Substitutions in a minibinder against a DUF2442 protein

The target was a DUF2442 domain-containing protein from Hyphomicrobiales, possibly just one domain of it. The site comprised its N-terminal strand and a neighboring patch of strands, loops and helix. All structures and outcomes were computational predictions, so every gain, loss or tie in binding was computed rather than measured.

Target sequence: MTVLQIEIEDTRPVAAHCDSQHLHVTLADGRSLSAPLWWYPRLAKANEAARASIEFQPMGLHWPDIDEDISIASILRGQKAPGAIEPGQAA

Starting 86-residue binder: GIIEIPLEEFFKLFPAITEEEFKAVARVILENPNYEHSTLTKVEIKGIKVYYENYDDGNTYEVYIRKDGEEVLLRFTREQLEEILQ

The two are predicted to dock like this:
């Protein structure tokens, strides 16, 4: 018998911003998420204007100026973007 | 949170999406995996707006489906998607 897995929480992003160290996201169900910017090298290297230019999508966030997509599910599971390097680690 | 429902109950809850249309979505997703991290694939199939991503080397999919004001966020394994097409 085939079963489907349905997300019942309203995880659509409704607000987001970056500060110097974190990406902050507010979900439609009222939760607030925070992820370190170093998880997302494109976002961390972008200028302030590019980081502030955000398009909200049903499953995540899109930054058109740097062509970055971050899904809400990826934030919730702790997934880092390729090339993420924790600050303070030697090269 | 995630709940599980039988496939036949899904069509009762989301009547805007027919079984034929749902299988068409599943087929496209299986035939067009996107293995790039943090990349959402956006596609429209028979008037259904679909956003999806896959991870774990294509073993897990997150799929958002919207038609006629009805919307749902689903999580599939590859095996479950293949079962849907049988």

Initially, the binder's first and fifth strands formed backbone hydrogen bonds along the target's T2–I8 segment, while its central strands faced target P58, M59, S71 and R77. Each mutant was made from, and compared with, the running best.

The first mutant, I2→L/I3→V/S38→T, scored level with the start. Binder L2 added contact with target I6, V3 kept its backbone bond to I6, and loop residue T38 reached target A81, all without net benefit.

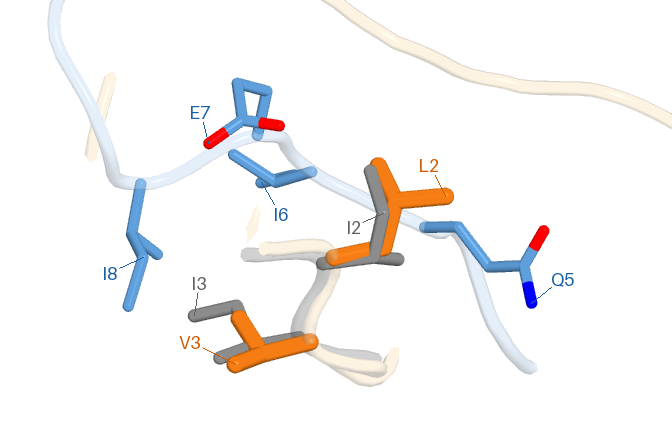
I2→L and I3→V beside target Q5, I6, E7 and I8, with old side chains gray, new ones orange and target residues blue. Each close-up shows one of several predicted models, with close polar atoms joined by dashes; some don't hold up in repeat predictions, and the text doesn't count them.

I3→F/F76→M was disfavored by the calculation. Binder I3 had rested against target I8, and F76 against target L4. The mutant could not be placed reliably, so extra bulk in the first strand and a lost ring in the fifth both remained possible causes.

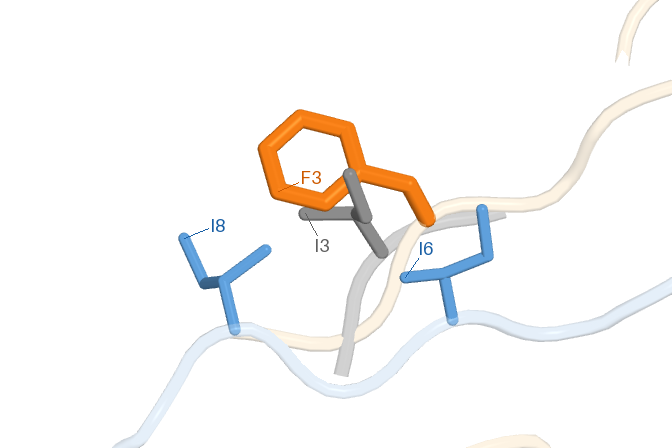
I3→F with target I6 and I8.

Y51→A/Y55→F/E71→D left predicted binding about unchanged. Binder A51 gave up the tyrosine's contacts with target Q57 and P58, F55 stayed against target R77, and D71 hardly engaged. New polar links, from binder K42 to Q57 and binder E62 to R77, may have compensated.

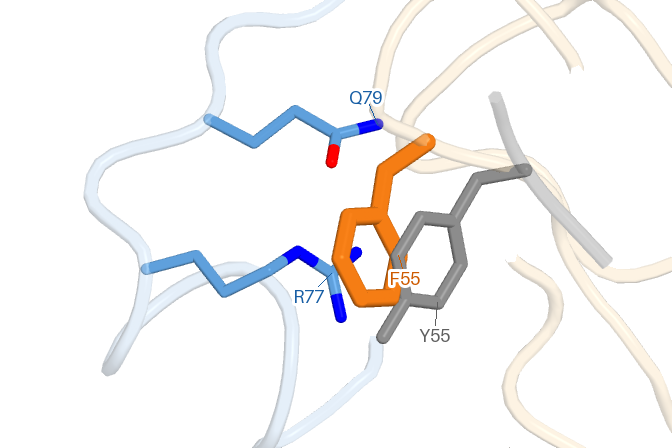
Y55→F near target R77 and Q79.

The calculation was also indifferent to I3→R/E62→D. Binder R3 preserved the backbone bond to target I6 and contact with I8, plausibly through its aliphatic stem. D62 traded contact with target A73 for a salt bridge to R77.

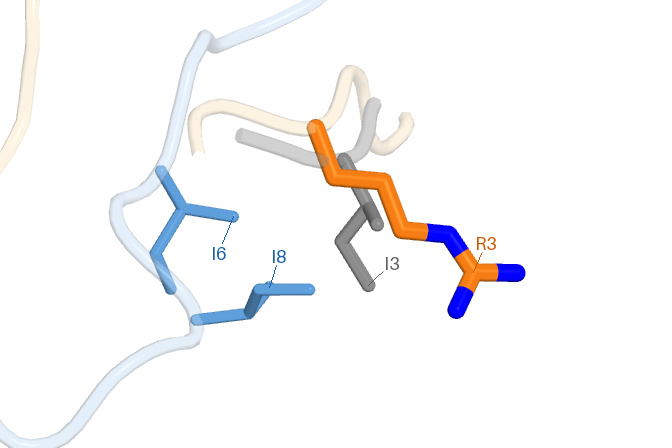
I3→R with target I6 and I8.

Y55→T/Y64→N/R75→K scored far below the running best. The binder's tyrosines had covered target R77, P58 and M59, and R75 had paired its backbone with target Q5. Replacing large rings with small polar groups may have removed too much surface, but no dependable model emerged to show it.

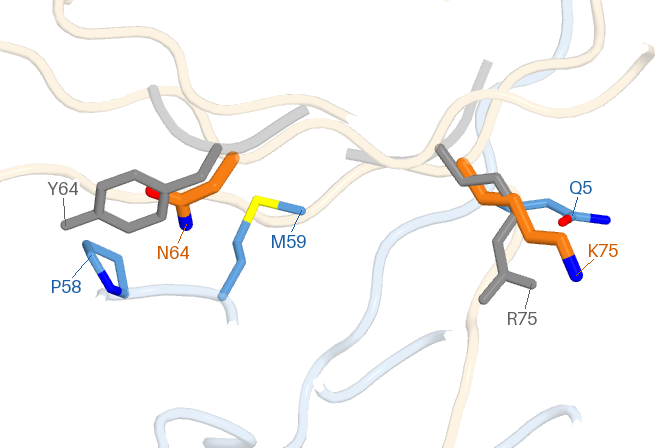
Y64→N and R75→K with target Q5, P58 and M59.

Y55→L/L73→R was neither favored nor disfavored. Binder L55 still met target R77, so a ring seemed unnecessary there. R73 kept the backbone bond to target E7 and gained a salt bridge to D10 and a hydrogen bond to T11. Losing contact with M59 and approaching positively charged R12 perhaps cancelled those gains.

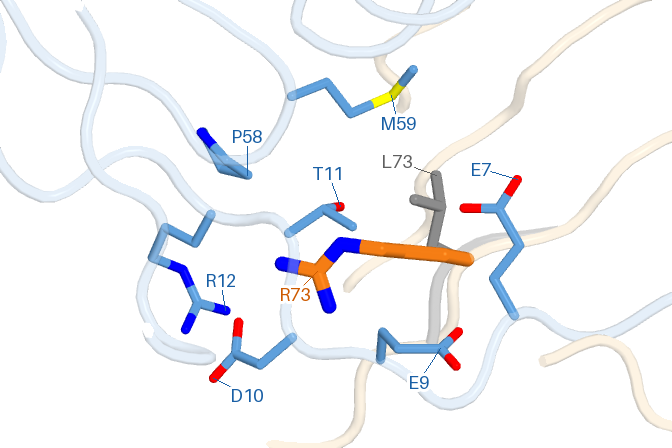
L73→R among target E7, D10, T11, R12 and M59.

E4→Q made no appreciable difference to the prediction. Charged or neutral, this first-strand residue only grazed target V3, L4 and Q5.

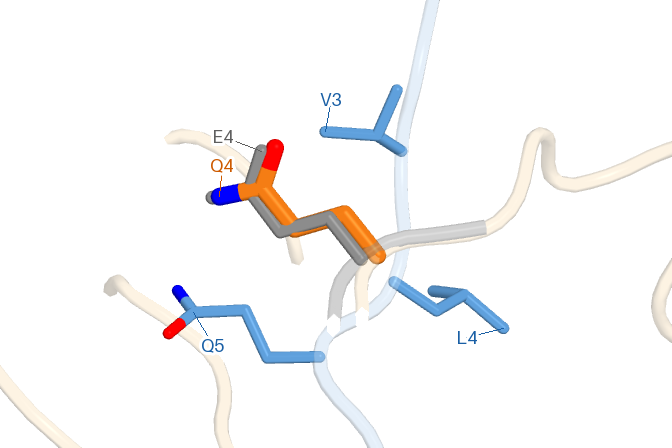
E4→Q near target V3, L4 and Q5.

I3→K/I5→M was predicted to bind more weakly, and its placement was uncertain. Both binder isoleucines had paired with the target strand, I5 bonding to L4 and leaning on I6. Since arginine had been tolerated at position 3, suspicion fell more on methionine, which lacks the β-branching that suits strands.

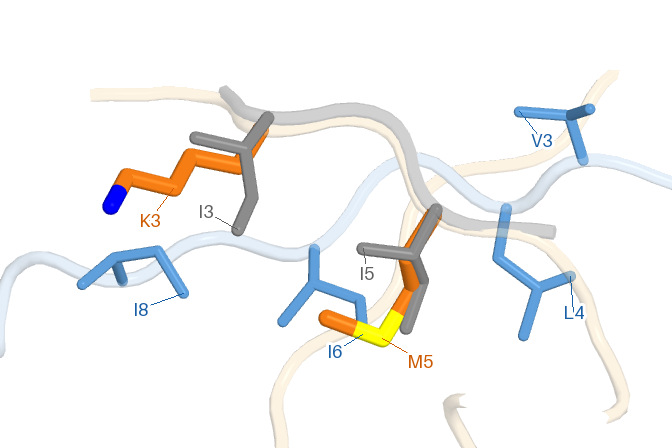
I3→K and I5→M along target V3, L4, I6 and I8.

E53→I scored about the same as the running best. Binder E53 had hydrogen bonded to target S71 and formed a salt bridge with R77. Isoleucine simply lay against S71, while binder Y55 took over the hydrogen bond, so the salt bridge appeared dispensable.

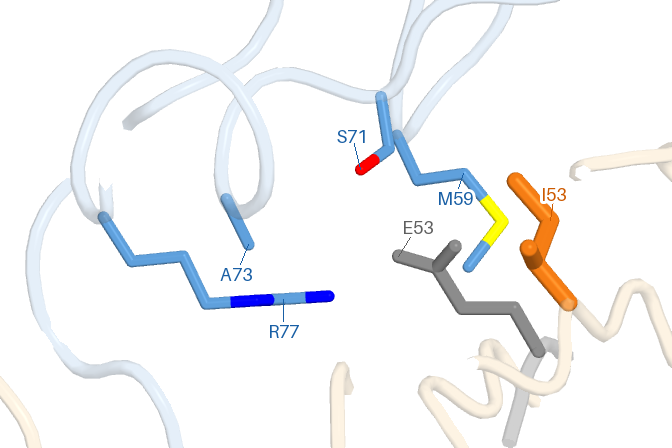
E53→I with target M59, S71, A73 and R77.

E4→G/F22→E was a poorer predicted binder, with no trustworthy bound arrangement. Binder F22, in the second helix, had helped enclose target L4, where a charge would be costly to bury. Glycine could also have loosened the first strand, and the two effects could not be separated.

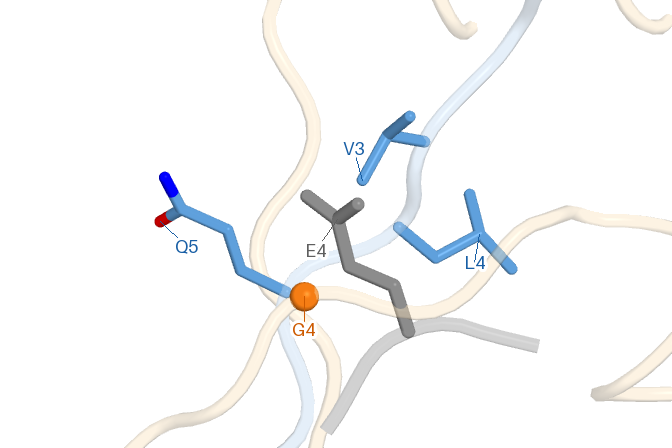
E4→G near target V3, L4 and Q5.

H37→F/E62→S/E83→D came out even in the calculation. In the binder's loop, F37 extended the histidine's contacts with target A81 and P82 to Y40, Q79 and K80. S62 lost contact with target A73, and D83 remained marginal near T2. The broader loop contact brought no net reward.

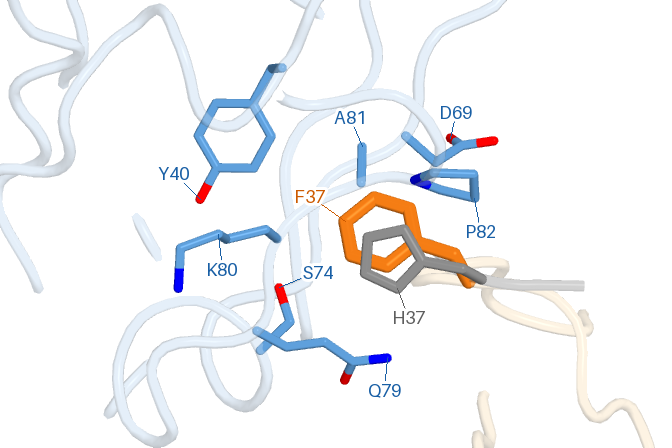
H37→F among target Y40, Q79, K80, A81 and P82.

L40→W/E62→D was predicted to bind far more tightly and became the running best. Binder L40 had touched only target M59. Tryptophan spread across Q57, M59, G60, L61, D69 and S71 and hydrogen bonded to Q57, as suits a broad ring with an NH donor. Its loop also engaged, with binder S38 pairing its backbone with target S71 and T39 hydrogen bonding to D69. D62 made little contact and had appeared in an earlier neutral mutant, so tryptophan was the likelier cause, though it was never tested alone.

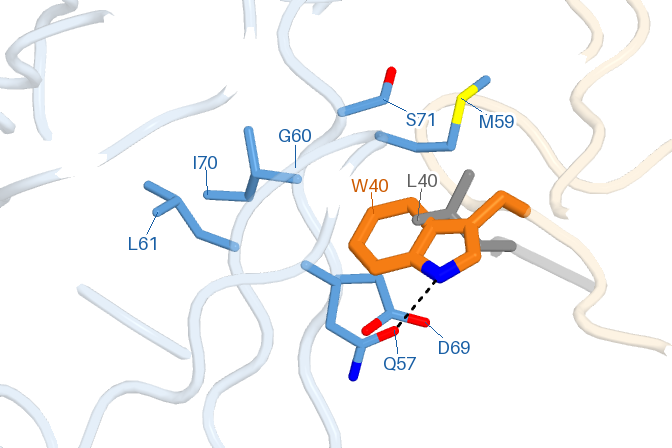
L40→W against target Q57, M59, G60, L61, D69 and S71.

L7→Y scored above that design and was carried forward. At the start of the binder's first helix, both residues made a backbone bond to target T2 and touched T2 and L4. The unchanged partners did not explain the gain, although the larger ring may have covered them better.

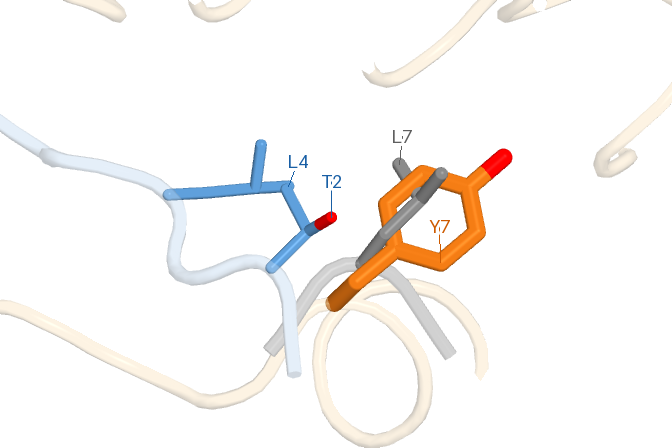
L7→Y beside target T2 and L4.

G1→D/E53→D was strongly disfavored. Binder D1 retained its bonds to target E7 and I8 but put a negative charge near E9. The shorter D53 reached neither target S71 nor R77, and binder H37 lost a hydrogen bond to target Q79. Isoleucine had also dropped position 53's polar bonds without penalty, which suggested repulsion at the terminus, a poorly accommodated aspartate at 53, or both.

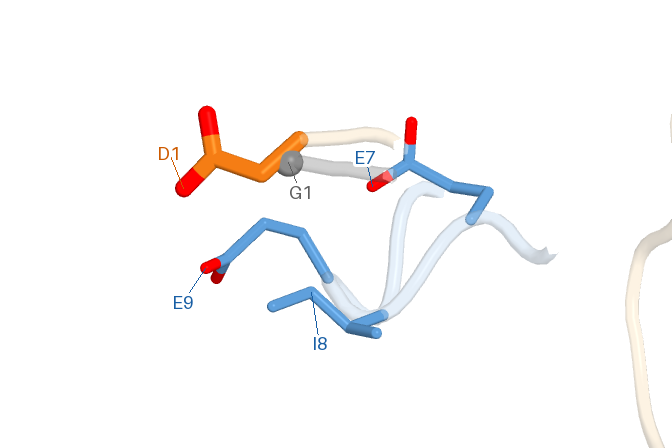
G1→D near target E7, I8 and E9.

I3→V, tried alone, tied with the running best in the calculation. The smaller β-branched residue kept the same backbone bond to target I6 and contact with I8.

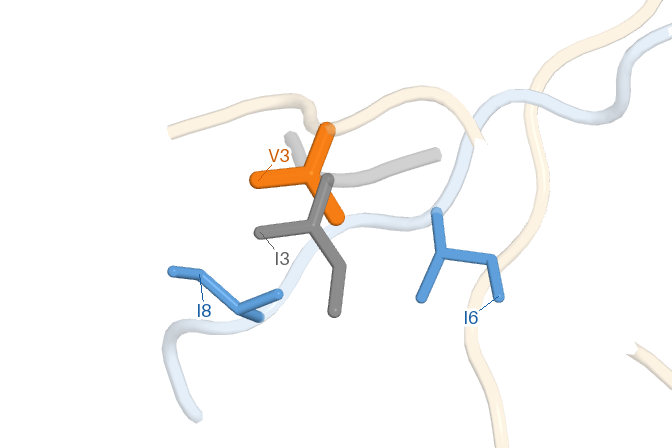
I3→V with target I6 and I8.

Y7→L/W40→F/Y51→W was predicted to bind more weakly. Binder L7 undid an earlier gain. F40 occupied much the same patch as tryptophan but lost contact with target L61 and could not hydrogen bond to Q57, and binder T39 lost its bond to target D69. W51 supplied a new bond to Q57, apparently too little to compensate.

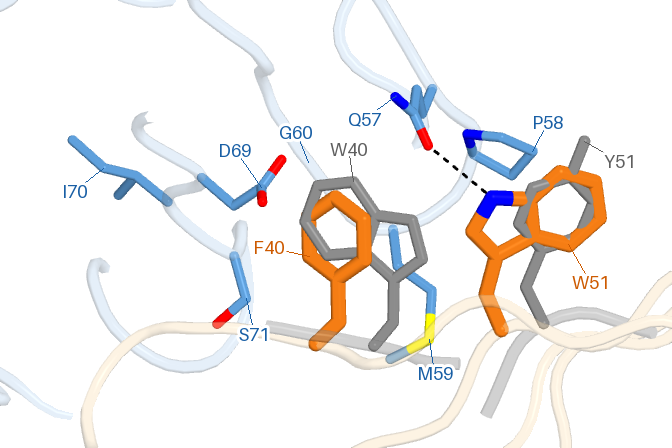
W40→F and Y51→W with target Q57, P58, M59, G60, D69 and S71.

I3→V/S38→N/Y64→F was a better predicted binder and replaced the running best. Binder V3 kept its contacts, and N38 retained the backbone bond to target S71 while reaching S74. F64 stayed against target P58 but no longer touched R12. Because valine alone had been neutral, the gain probably came from N38, F64 or their combination.

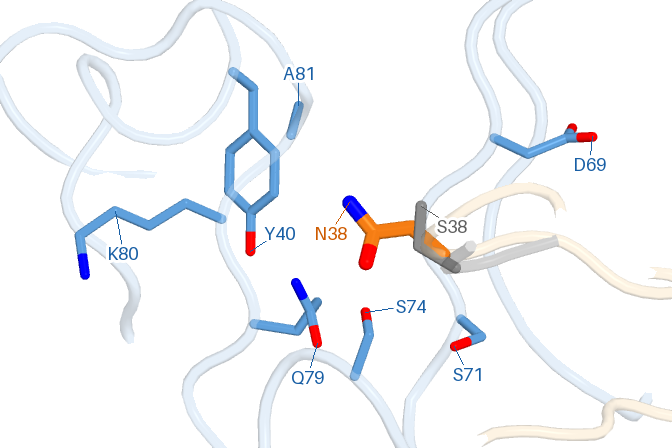
S38→N near target D69, S71 and S74.

That mutant was the best overall. It carried I3→V/L7→Y/S38→N/L40→W/E62→D/Y64→F, scored far above the start and had a confidently modelled interface.

Final sequence: GIVEIPYEEFFKLFPAITEEEFKAVARVILENPNYEHNTWTKVEIKGIKVYYENYDDGNTYDVFIRKDGEEVLLRFTREQLEEILQ

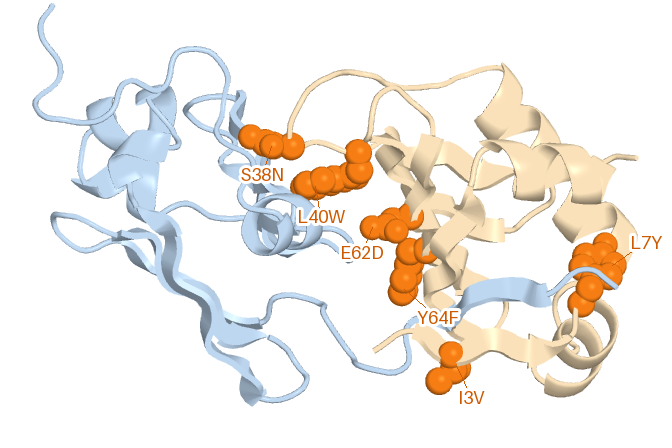
The final complex, with the target pale blue, the binder pale orange and side chains that differ from the start as orange spheres.

Taken together, the predictions favored a binder that paired its backbone with target T2–I8 through positions 1, 3, 5, 7, 73 and 75. They favored hydrophobic cover for target L4 and I6 from binder I5, F10, F22 and V72, with tyrosine preferred to leucine at 7. On the neighboring patch, the best design placed tryptophan at binder position 40 against target Q57–L61, D69 and S71, small polar residues at 38 and 39, and an aromatic ring at 64 against target P58. Binder position 3 tolerated isoleucine, valine or arginine, and 55 tolerated large hydrophobic groups, while new salt bridges brought no evident gain.

The changes to avoid were less certain, since every disfavored mutant combined substitutions. The likely liabilities on the binder were an acid near target E9 or L4, aspartate at 53, methionine at 5 or 76, phenylalanine at 3, glycine at 4, small polar replacements at 55 and 64, and a smaller ring without a hydrogen bond donor at 40.